The target is the toxin ParE from Rhodobacterales: MSNVQFTNAARKDLREIFTYTTKTWGIVQARQYSEQLKQHTIAIGELRAHSKPILGASADVHQSHCRKHIFVFERKGDKVLIVRILHEAMDIPRHLKLDS

The starting binder is a nanobody (VHH): EVQLVESGGGLVQPGGSLRLSCAASGFTVRDYYMAWFRQAPGKEREFVAESTRRGRLHYGASVVGRFTMSRDDSKNTVYLQMNSLRAEDTAVYYCAAEVYLGGGRASGYWGQGTLVTVSS

A model of the two together, with the target as the first chain:
Amino acid sequence: MSNVQFTNAARKDLREIFTYTTKTWGIVQARQYSEQLKQHTIAIGELRAHSKPILGASADVHQSHCRKHIFVFERKGDKVLIVRILHEAMDIPRHLKLDS
Amino acid sequence: EVQLVESGGGLVQPGGSLRLSCAASGFTVRDYYMAWFRQAPGKEREFVAESTRRGRLHYGASVVGRFTMSRDDSKNTVYLQMNSLRAEDTAVYYCAAEVYLGGGRASGYWGQGTLVTVSS
Repeated sequence: MSNVQFTNAARKDLREIFTYTTKTWGIVQARQYSEQLKQHTIAIGELRAHSKPILGASADVHQSHCRKHIFVFERKGDKVLIVRILHEAMDIPRHLKLDS
Repeated sequence: EVQLVESGGGLVQPGGSLRLSCAASGFTVRDYYMAWFRQAPGKEREFVAESTRRGRLHYGASVVGRFTMSRDDSKNTVYLQMNSLRAEDTAVYYCAAEVYLGGGRASGYWGQGTLVTVSS
């Protein structure tokens, strides 16, 4: 069973997604969208989510699409670390921040 | 200035098909997130389908395999082809568009909705 954890940046990303989705679409839609993101996290940890490497990043860094967002994560063995959750319109390399 | 106008709703028998249209103005559908949602009486508005800016398609679990979203950039219009309709698909269907503003901000727009009734 994979152990899935989040960086502080990824936790902040989730809070910001909930905040702007609530302002833009209302609380009902924000709650439903957050549940989809949570289910996608589970799918990543269970190797059920489509993912691919990020060009120009280290070999262990992958991306996986969920709705309007891209999960950026590291996989080492059975451990998954969610590094960022970015809107697909963002320039992923510019916004990618590895633990420093 | 942003407008989304749905059309194509109506009464249809179970197993039948309908095609919904959403004509957009004030922005280019090619560059934006376009989506379909639906709301049955007494229920929360639920996700049906979306097309991302790069054309990635996602569907709600209850409609995957039966509904197909597409777009015609020359008419600035998106479509929802609904096949194998069931009574449970009865709802007001809404077109939606999201304009991402950067910095974790977005603007969203709903259309007025078009009613689909699936009944024998």

The site on ParE combines a helical surface, including Tyr20, Thr24, Trp25, Gln29 and Gln32, with the strand residues His65 and His87 and loops carrying Arg67, Lys68 and Glu88 through Met90. Numbering is sequential along each chain and follows no antibody scheme. All structures here are computer models, and all binding effects are predicted from them rather than measured. Each variant is made from, and compared with, the best design so far, initially the starting nanobody.

## Position 107

What does Ser107Ala do in the binder's CDR3?

It is predicted to weaken binding greatly. Ser107 only grazes target Thr24, and the alanine variant cannot be placed reliably on ParE. That marginal contact does not explain why losing a hydroxyl costs so much.

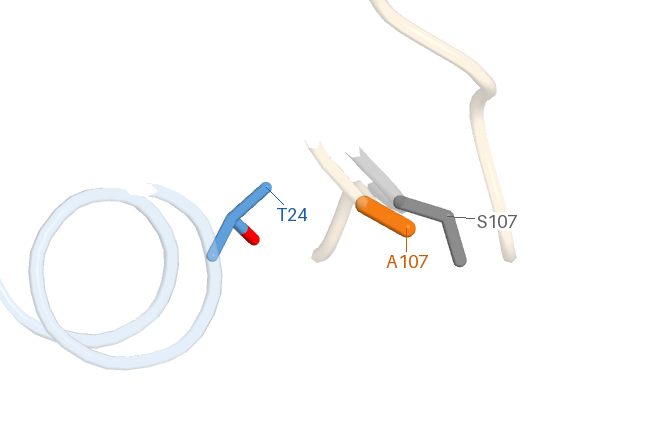
Ser107Ala is overlaid on the earlier pose near target Thr24, with the old side chain gray, the new one orange and the target blue. In every panel, a dashed line is a polar contact in that particular model; the discussion ignores those that don't recur across predictions.

## Positions 53 and 97

How does Arg53Phe in CDR2 fare together with Ala97Glu in CDR3?

Predicted binding is sharply reduced. Binder Arg53 makes only glancing contact with target Glu88 and Ala89, as does binder Ala97 with target Trp25. The variant has no dependable pose, but both edits make the binder more negative, which may be unwelcome near Glu88.

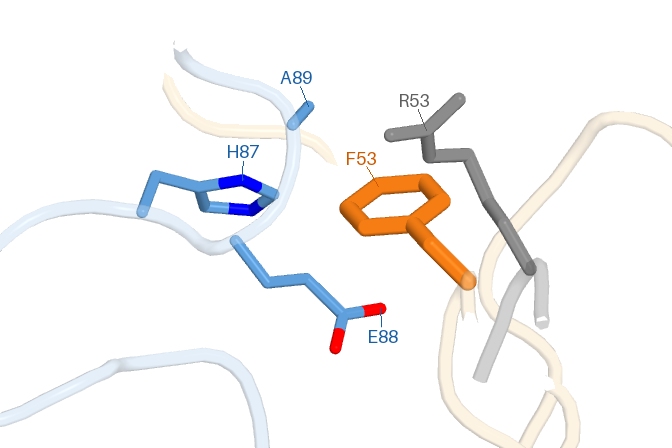
Arg53Phe is laid onto the earlier pose beside target His87, Glu88 and Ala89.

## Positions 98 and 100

What follows from Glu98Arg and Tyr100Phe, both in CDR3?

The pair is computed to be highly unfavorable. Binder Glu98 hydrogen-bonds to target Trp25 and forms a salt bridge with Lys68, while binder Tyr100 rests against target His87, Ala89 and Met90. The new arrangement is uncertain. Arginine would plausibly repel Lys68, though the missing tyrosine hydroxyl may also matter.

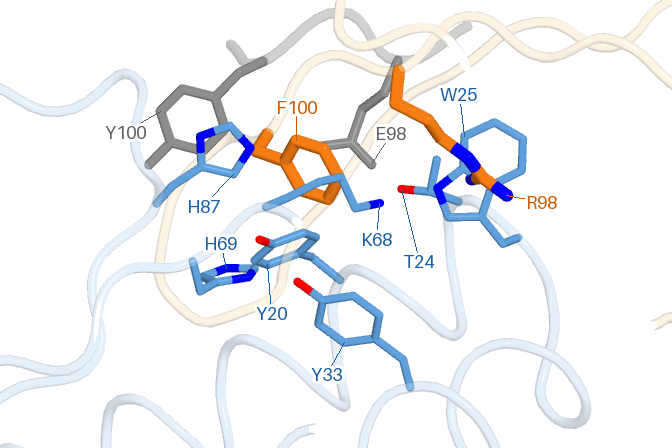
Glu98Arg and Tyr100Phe appear on the earlier pose with target residues including Tyr20, Trp25, Lys68 and His87.

## Position 97

What happens when Ala97Ile enlarges a side chain at the start of CDR3?

The edit is predicted to destabilize the complex severely. Ala97 hardly reaches target Trp25, and no convincing pose emerges with isoleucine. The branched side chain may disturb the base of the binder's own loop.

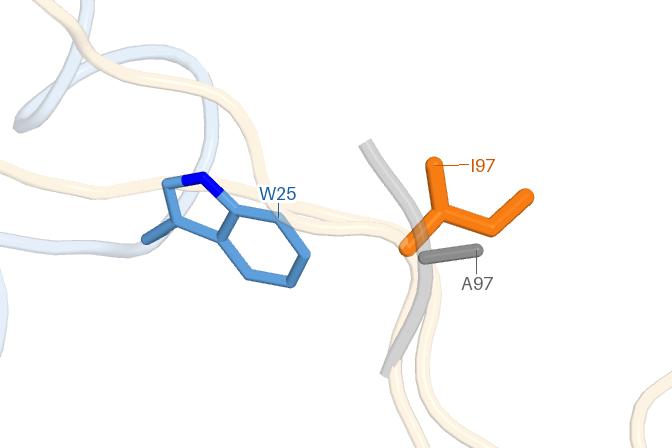
Ala97Ile is superimposed on the earlier pose next to target Trp25.

## Positions 98 and 105

How do two new CDR3 tyrosines, Glu98Tyr and Arg105Tyr, affect the complex?

They are predicted to diminish binding greatly. A neutral tyrosine cannot keep Glu98's salt bridge to target Lys68, whereas binder Arg105 has only a faint contact with target Tyr20 to lose. This points toward position 98, but the edits are not separated and the new contacts are unresolved.

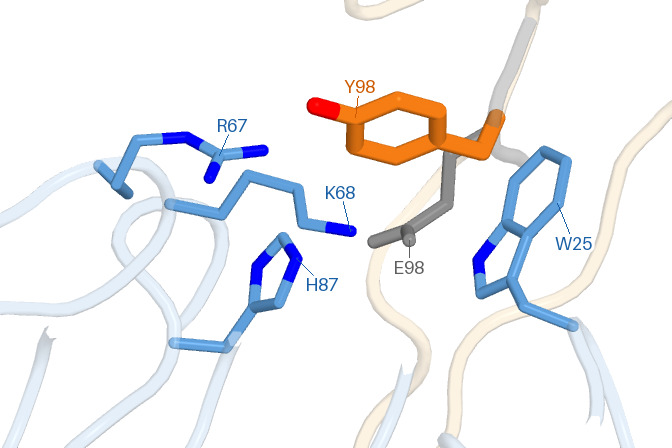
Glu98Tyr is set on the earlier pose among target Trp25, Arg67, Lys68 and His87.

## Smaller residues at 98 and 100

What if CDR3 takes Glu98Thr and Tyr100Gly?

Predicted binding falls steeply, and the variant lacks a trustworthy pose. Threonine has no charge to pair with target Lys68, and glycine removes the ring that lies against target His87, Ala89 and Met90. Either loss could be responsible.

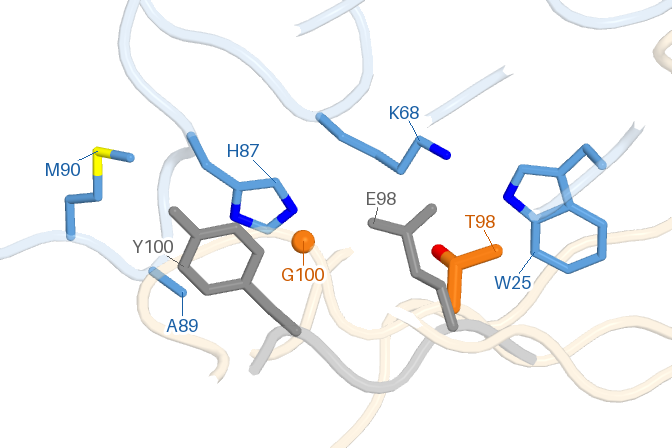
Glu98Thr and Tyr100Gly are overlaid on the earlier pose with target Trp25, Lys68, His87, Ala89 and Met90.

## Positions 100 and 108

What is the effect of Tyr100His with Gly108Glu in CDR3?

The combination is computed to be strongly unfavorable. Histidine offers a smaller, more polar ring to target His87, Ala89 and Met90, and glutamate adds a charge where glycine skims target Thr24 and Trp25. With no settled pose, both remain possible causes.

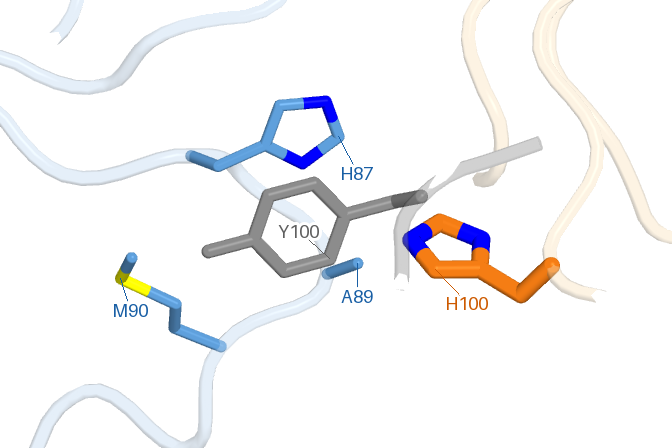
Tyr100His is placed on the earlier pose by target His87, Ala89 and Met90.

## Positions 33 and 52

How does the binder respond to Tyr33Glu in CDR1 and Thr52Lys in CDR2?

These edits are predicted to weaken binding by a wide margin. Binder Tyr33 leans on target Lys68, and binder Thr52 on target Glu88. The new charges look complementary to those partners, yet no reliable complex results. Charge pairing may be a poor substitute for the original fit.

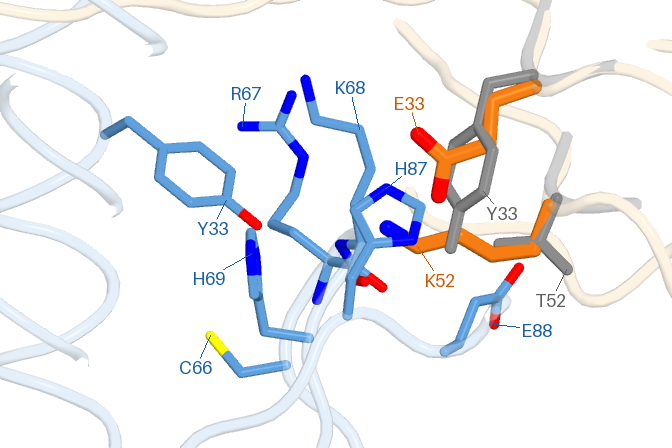
Tyr33Glu and Thr52Lys are shown on the earlier pose with target residues including Arg67, Lys68 and Glu88.

## Positions 106 and 109

What comes of pairing Ala106Val with Tyr109Gln in CDR3?

Predicted binding is reduced. Binder Ala106 sits against target Tyr20 and makes a backbone hydrogen bond to Thr24, while binder Tyr109 just brushes target Trp25. The variant's placement is uncertain. Valine may crowd the helix, though losing the aromatic ring at 109 could contribute.

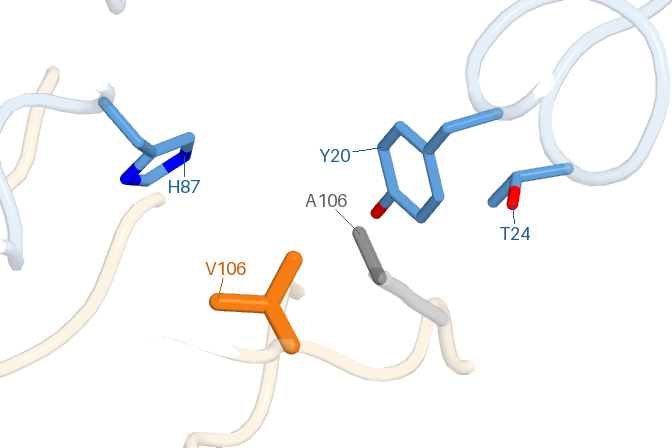
Ala106Val is shown with target Tyr20, Thr24 and His87.

## Positions 52 and 107

What results from Thr52Lys in CDR2 alongside Ser107Gln in CDR3?

The pair is predicted to destabilize the complex substantially. Two small hydroxyl residues, one against target Glu88 and the other at the fringe of target Thr24, give way to long side chains. These may not fit, but the model is too uncertain to show it.

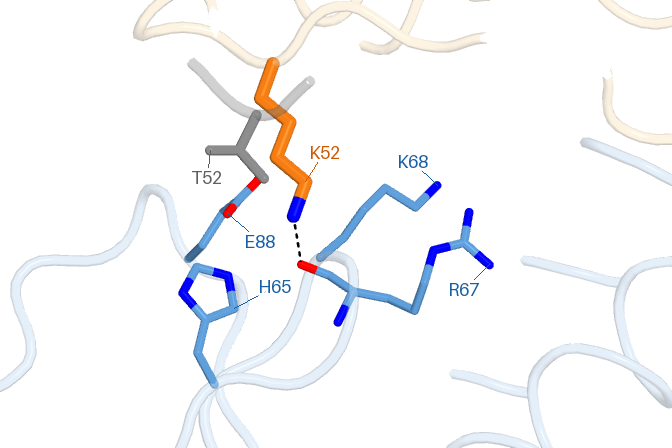
Thr52Lys is drawn with target His65, Arg67, Lys68 and Glu88.

## A ring at 108

What does Gly108Tyr do on its own in CDR3?

It is predicted to diminish binding. Where glycine scarcely meets the target, tyrosine presses on Thr24 and hydrogen-bonds to Trp25 and Lys68. However, the pose shifts. Binder Phe37 trades target Gln29 for Trp25, binder Phe47 picks up Gln29, and binder Glu44 loses its packing on target Val28 and its salt bridge with Arg31. The local gains seem not to repay that rearrangement.

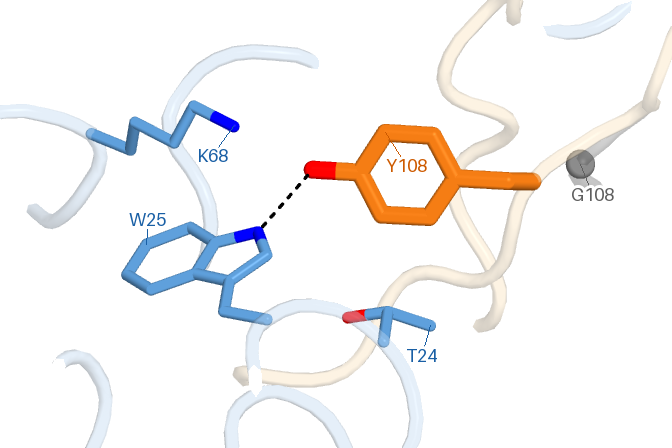
Gly108Tyr is shown with target Thr24, Trp25 and Lys68, with the old binder laid onto the new pose.

## Position 104

How does Gly104Ile in the middle of CDR3 turn out?

It is computed to be very unfavorable. Gly104 lightly contacts target Tyr20 and Met90, and the variant finds no well-defined pose. The loop may need glycine's small size or backbone freedom here.

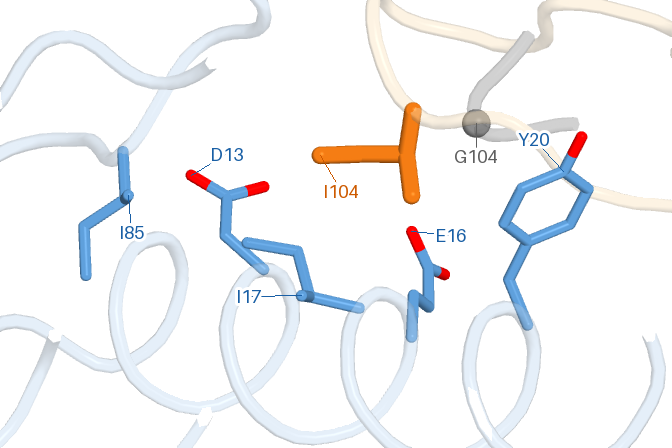
Gly104Ile appears with target Asp13, Glu16, Ile17, Tyr20 and Ile85.

## Threonine at 108

What changes with Gly108Thr in CDR3?

Predicted binding is greatly reduced. Threonine adds a branched, polar side chain where glycine only nears target Thr24 and Trp25. Its hydroxyl might be buried without a partner, but there is no reliable pose to confirm that.

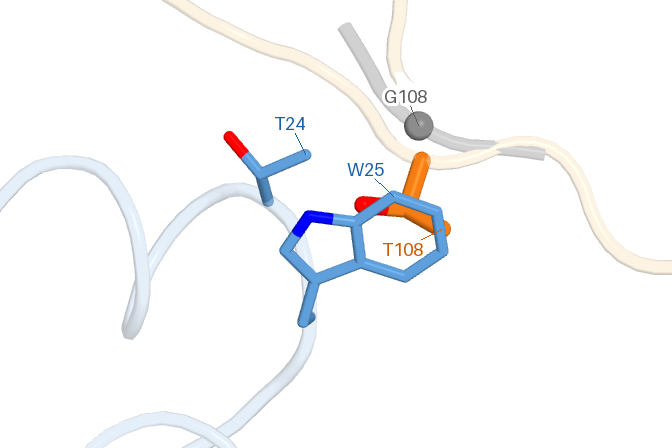
Gly108Thr is overlaid on the earlier pose beside target Thr24 and Trp25.

## Position 58

What does His58Asn do in CDR2?

It is predicted to strengthen binding, and this variant becomes the best design so far. Histidine lies against target Arg67, whereas the smaller asparagine hardly touches it, so the contacts alone do not explain the gain. A compact, neutral amide may leave the arginine more room.

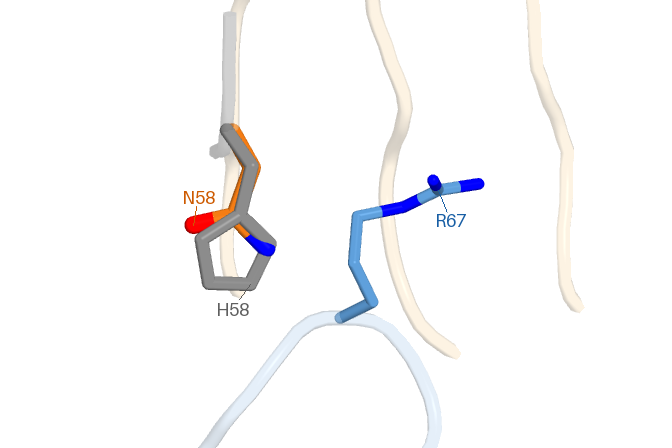
His58Asn is shown next to target Arg67.

## Positions 53 and 106

With Asn58 in place, how do Arg53Leu in CDR2 and Ala106Gly in CDR3 fare?

Predicted binding is improved, and both edits are carried forward. Locally, contacts loosen: binder position 53 gives up a backbone hydrogen bond it had acquired to target Glu88, and position 106 loses its packing on target Tyr20 and its backbone bond to Thr24.

Elsewhere, binder Asn58 gains a hydrogen bond to the backbone of target Arg67, while binder Tyr33 loses its bond to that residue. Binder Glu98 switches its hydrogen bond from target Trp25 to Tyr20 and also nestles against that tyrosine. The benefit may lie in this resettling, and neither edit can be credited alone.

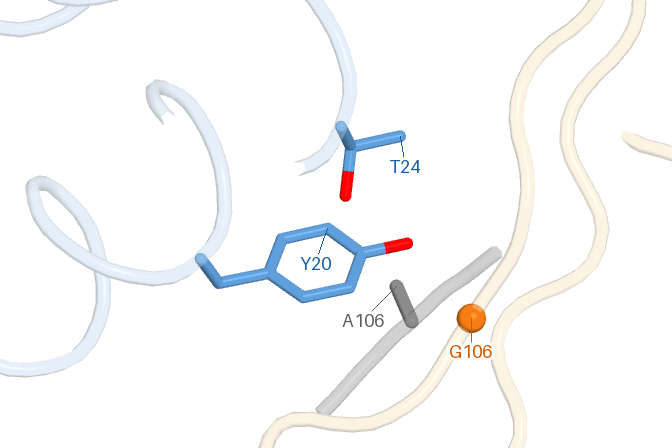
Ala106Gly is drawn beside target Tyr20 and Thr24.

## Positions 52 and 109

What happens on adding Thr52Asp in CDR2 and Tyr109Phe in CDR3?

They are predicted to weaken binding and are not kept. In the best design so far, Thr52 both touches and hydrogen-bonds to target Glu88. Aspartate instead brings a negative charge close to that glutamate, and binder Asn58 loses its bond to the backbone of target Arg67. Either ring at 109 merely grazes target Trp25, so repulsion is the likelier cause.

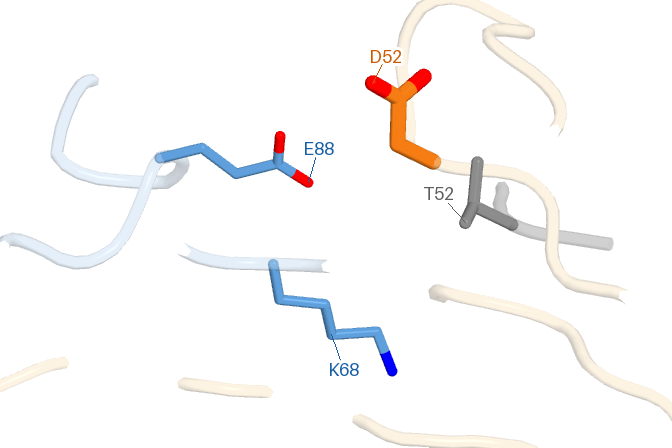
Thr52Asp is shown with target Lys68 and Glu88.

## Positions 99 and 108

What do Val99Ala and Gly108Val do together in CDR3?

They are predicted to boost binding, and both join the best design so far. Binder position 99 stays at the edge of target Tyr20, but Val108 now fits against target Thr24 and Trp25, which glycine hardly reached. Trp25 also gains packing from binder Phe37 and regains its hydrogen bond with binder Glu98. Valine resembles threonine in shape but is nonpolar, which may suit this patch, although Val99Ala and the edits kept earlier cloud that comparison.

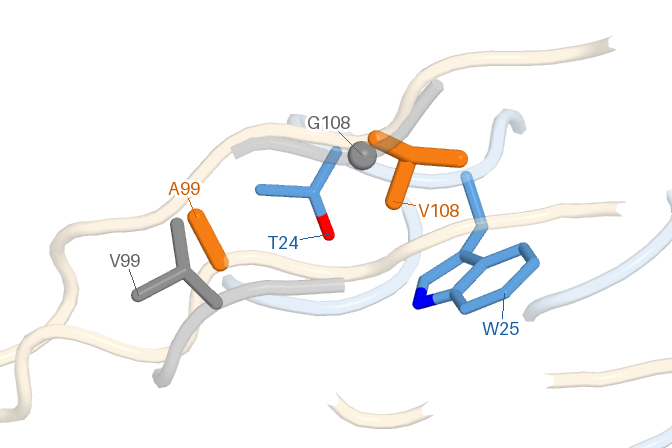
Val99Ala and Gly108Val appear with target Thr24 and Trp25.

## Positions 33 and 50

How do Tyr33Asn in CDR1 and Glu50Arg in CDR2 affect the design?

They are predicted to destabilize the complex greatly and are dropped. Binder Tyr33 by now spans target Lys68, His87 and Glu88, hydrogen-bonding to the last. Binder Glu50 lies against target Arg67 and Lys68 and forms a salt bridge with the arginine. The variant cannot be positioned with confidence, but removing the ring and reversing the charge could each be costly.

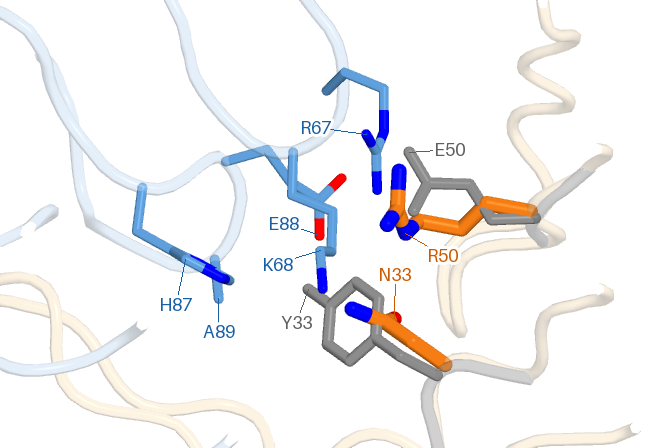
Tyr33Asn and Glu50Arg are laid onto the earlier pose with target Arg67, Lys68, His87, Glu88 and Ala89.

## The final design and what ParE favors

The best design overall carries Arg53Leu, His58Asn, Val99Ala, Ala106Gly and Gly108Val. Its predicted binding is much improved over the start, and its interface is modelled with confidence.

Its sequence is: EVQLVESGGGLVQPGGSLRLSCAASGFTVRDYYMAWFRQAPGKEREFVAESTLRGRLNYGASVVGRFTMSRDDSKNTVYLQMNSLRAEDTAVYYCAAEAYLGGGRGSVYWGQGTLVTVSS

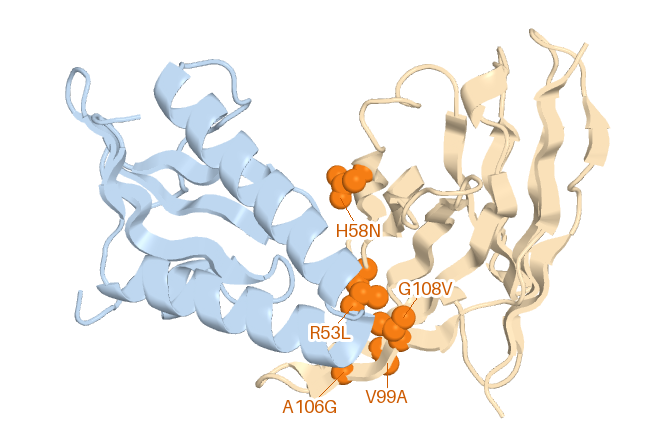
The whole final complex shows the target in pale blue and the binder in pale orange, with side chains that differ from the start as orange spheres.

On ParE's helical surface, the predictions favor a nonpolar surround for target Trp25, supplied by binder Phe37, Ala96, Val108 and Trp110. Binder Tyr100 offers a ring to target Tyr20 and His87, and framework residues Glu44 and Arg45 hold the stretch from target Val28 to Gln32.

At the charged loops, they favor acids at binder positions 50 and 98, facing target Arg67 and Lys68 respectively, with a small neutral amide at 58. Target Glu88 takes hydrogen bonds from the binder's aromatic Tyr33, compact Thr52 and Arg54, while binder Arg56 engages target His65.

The predictions argue against removing those acids, placing either charge at binder position 52, adding bulk at 97 or 104, or replacing Ser107. Position 106 appears best kept small, and 108 appears to suit a modest hydrophobic side chain better than a polar or large one, though much of this evidence comes from paired edits.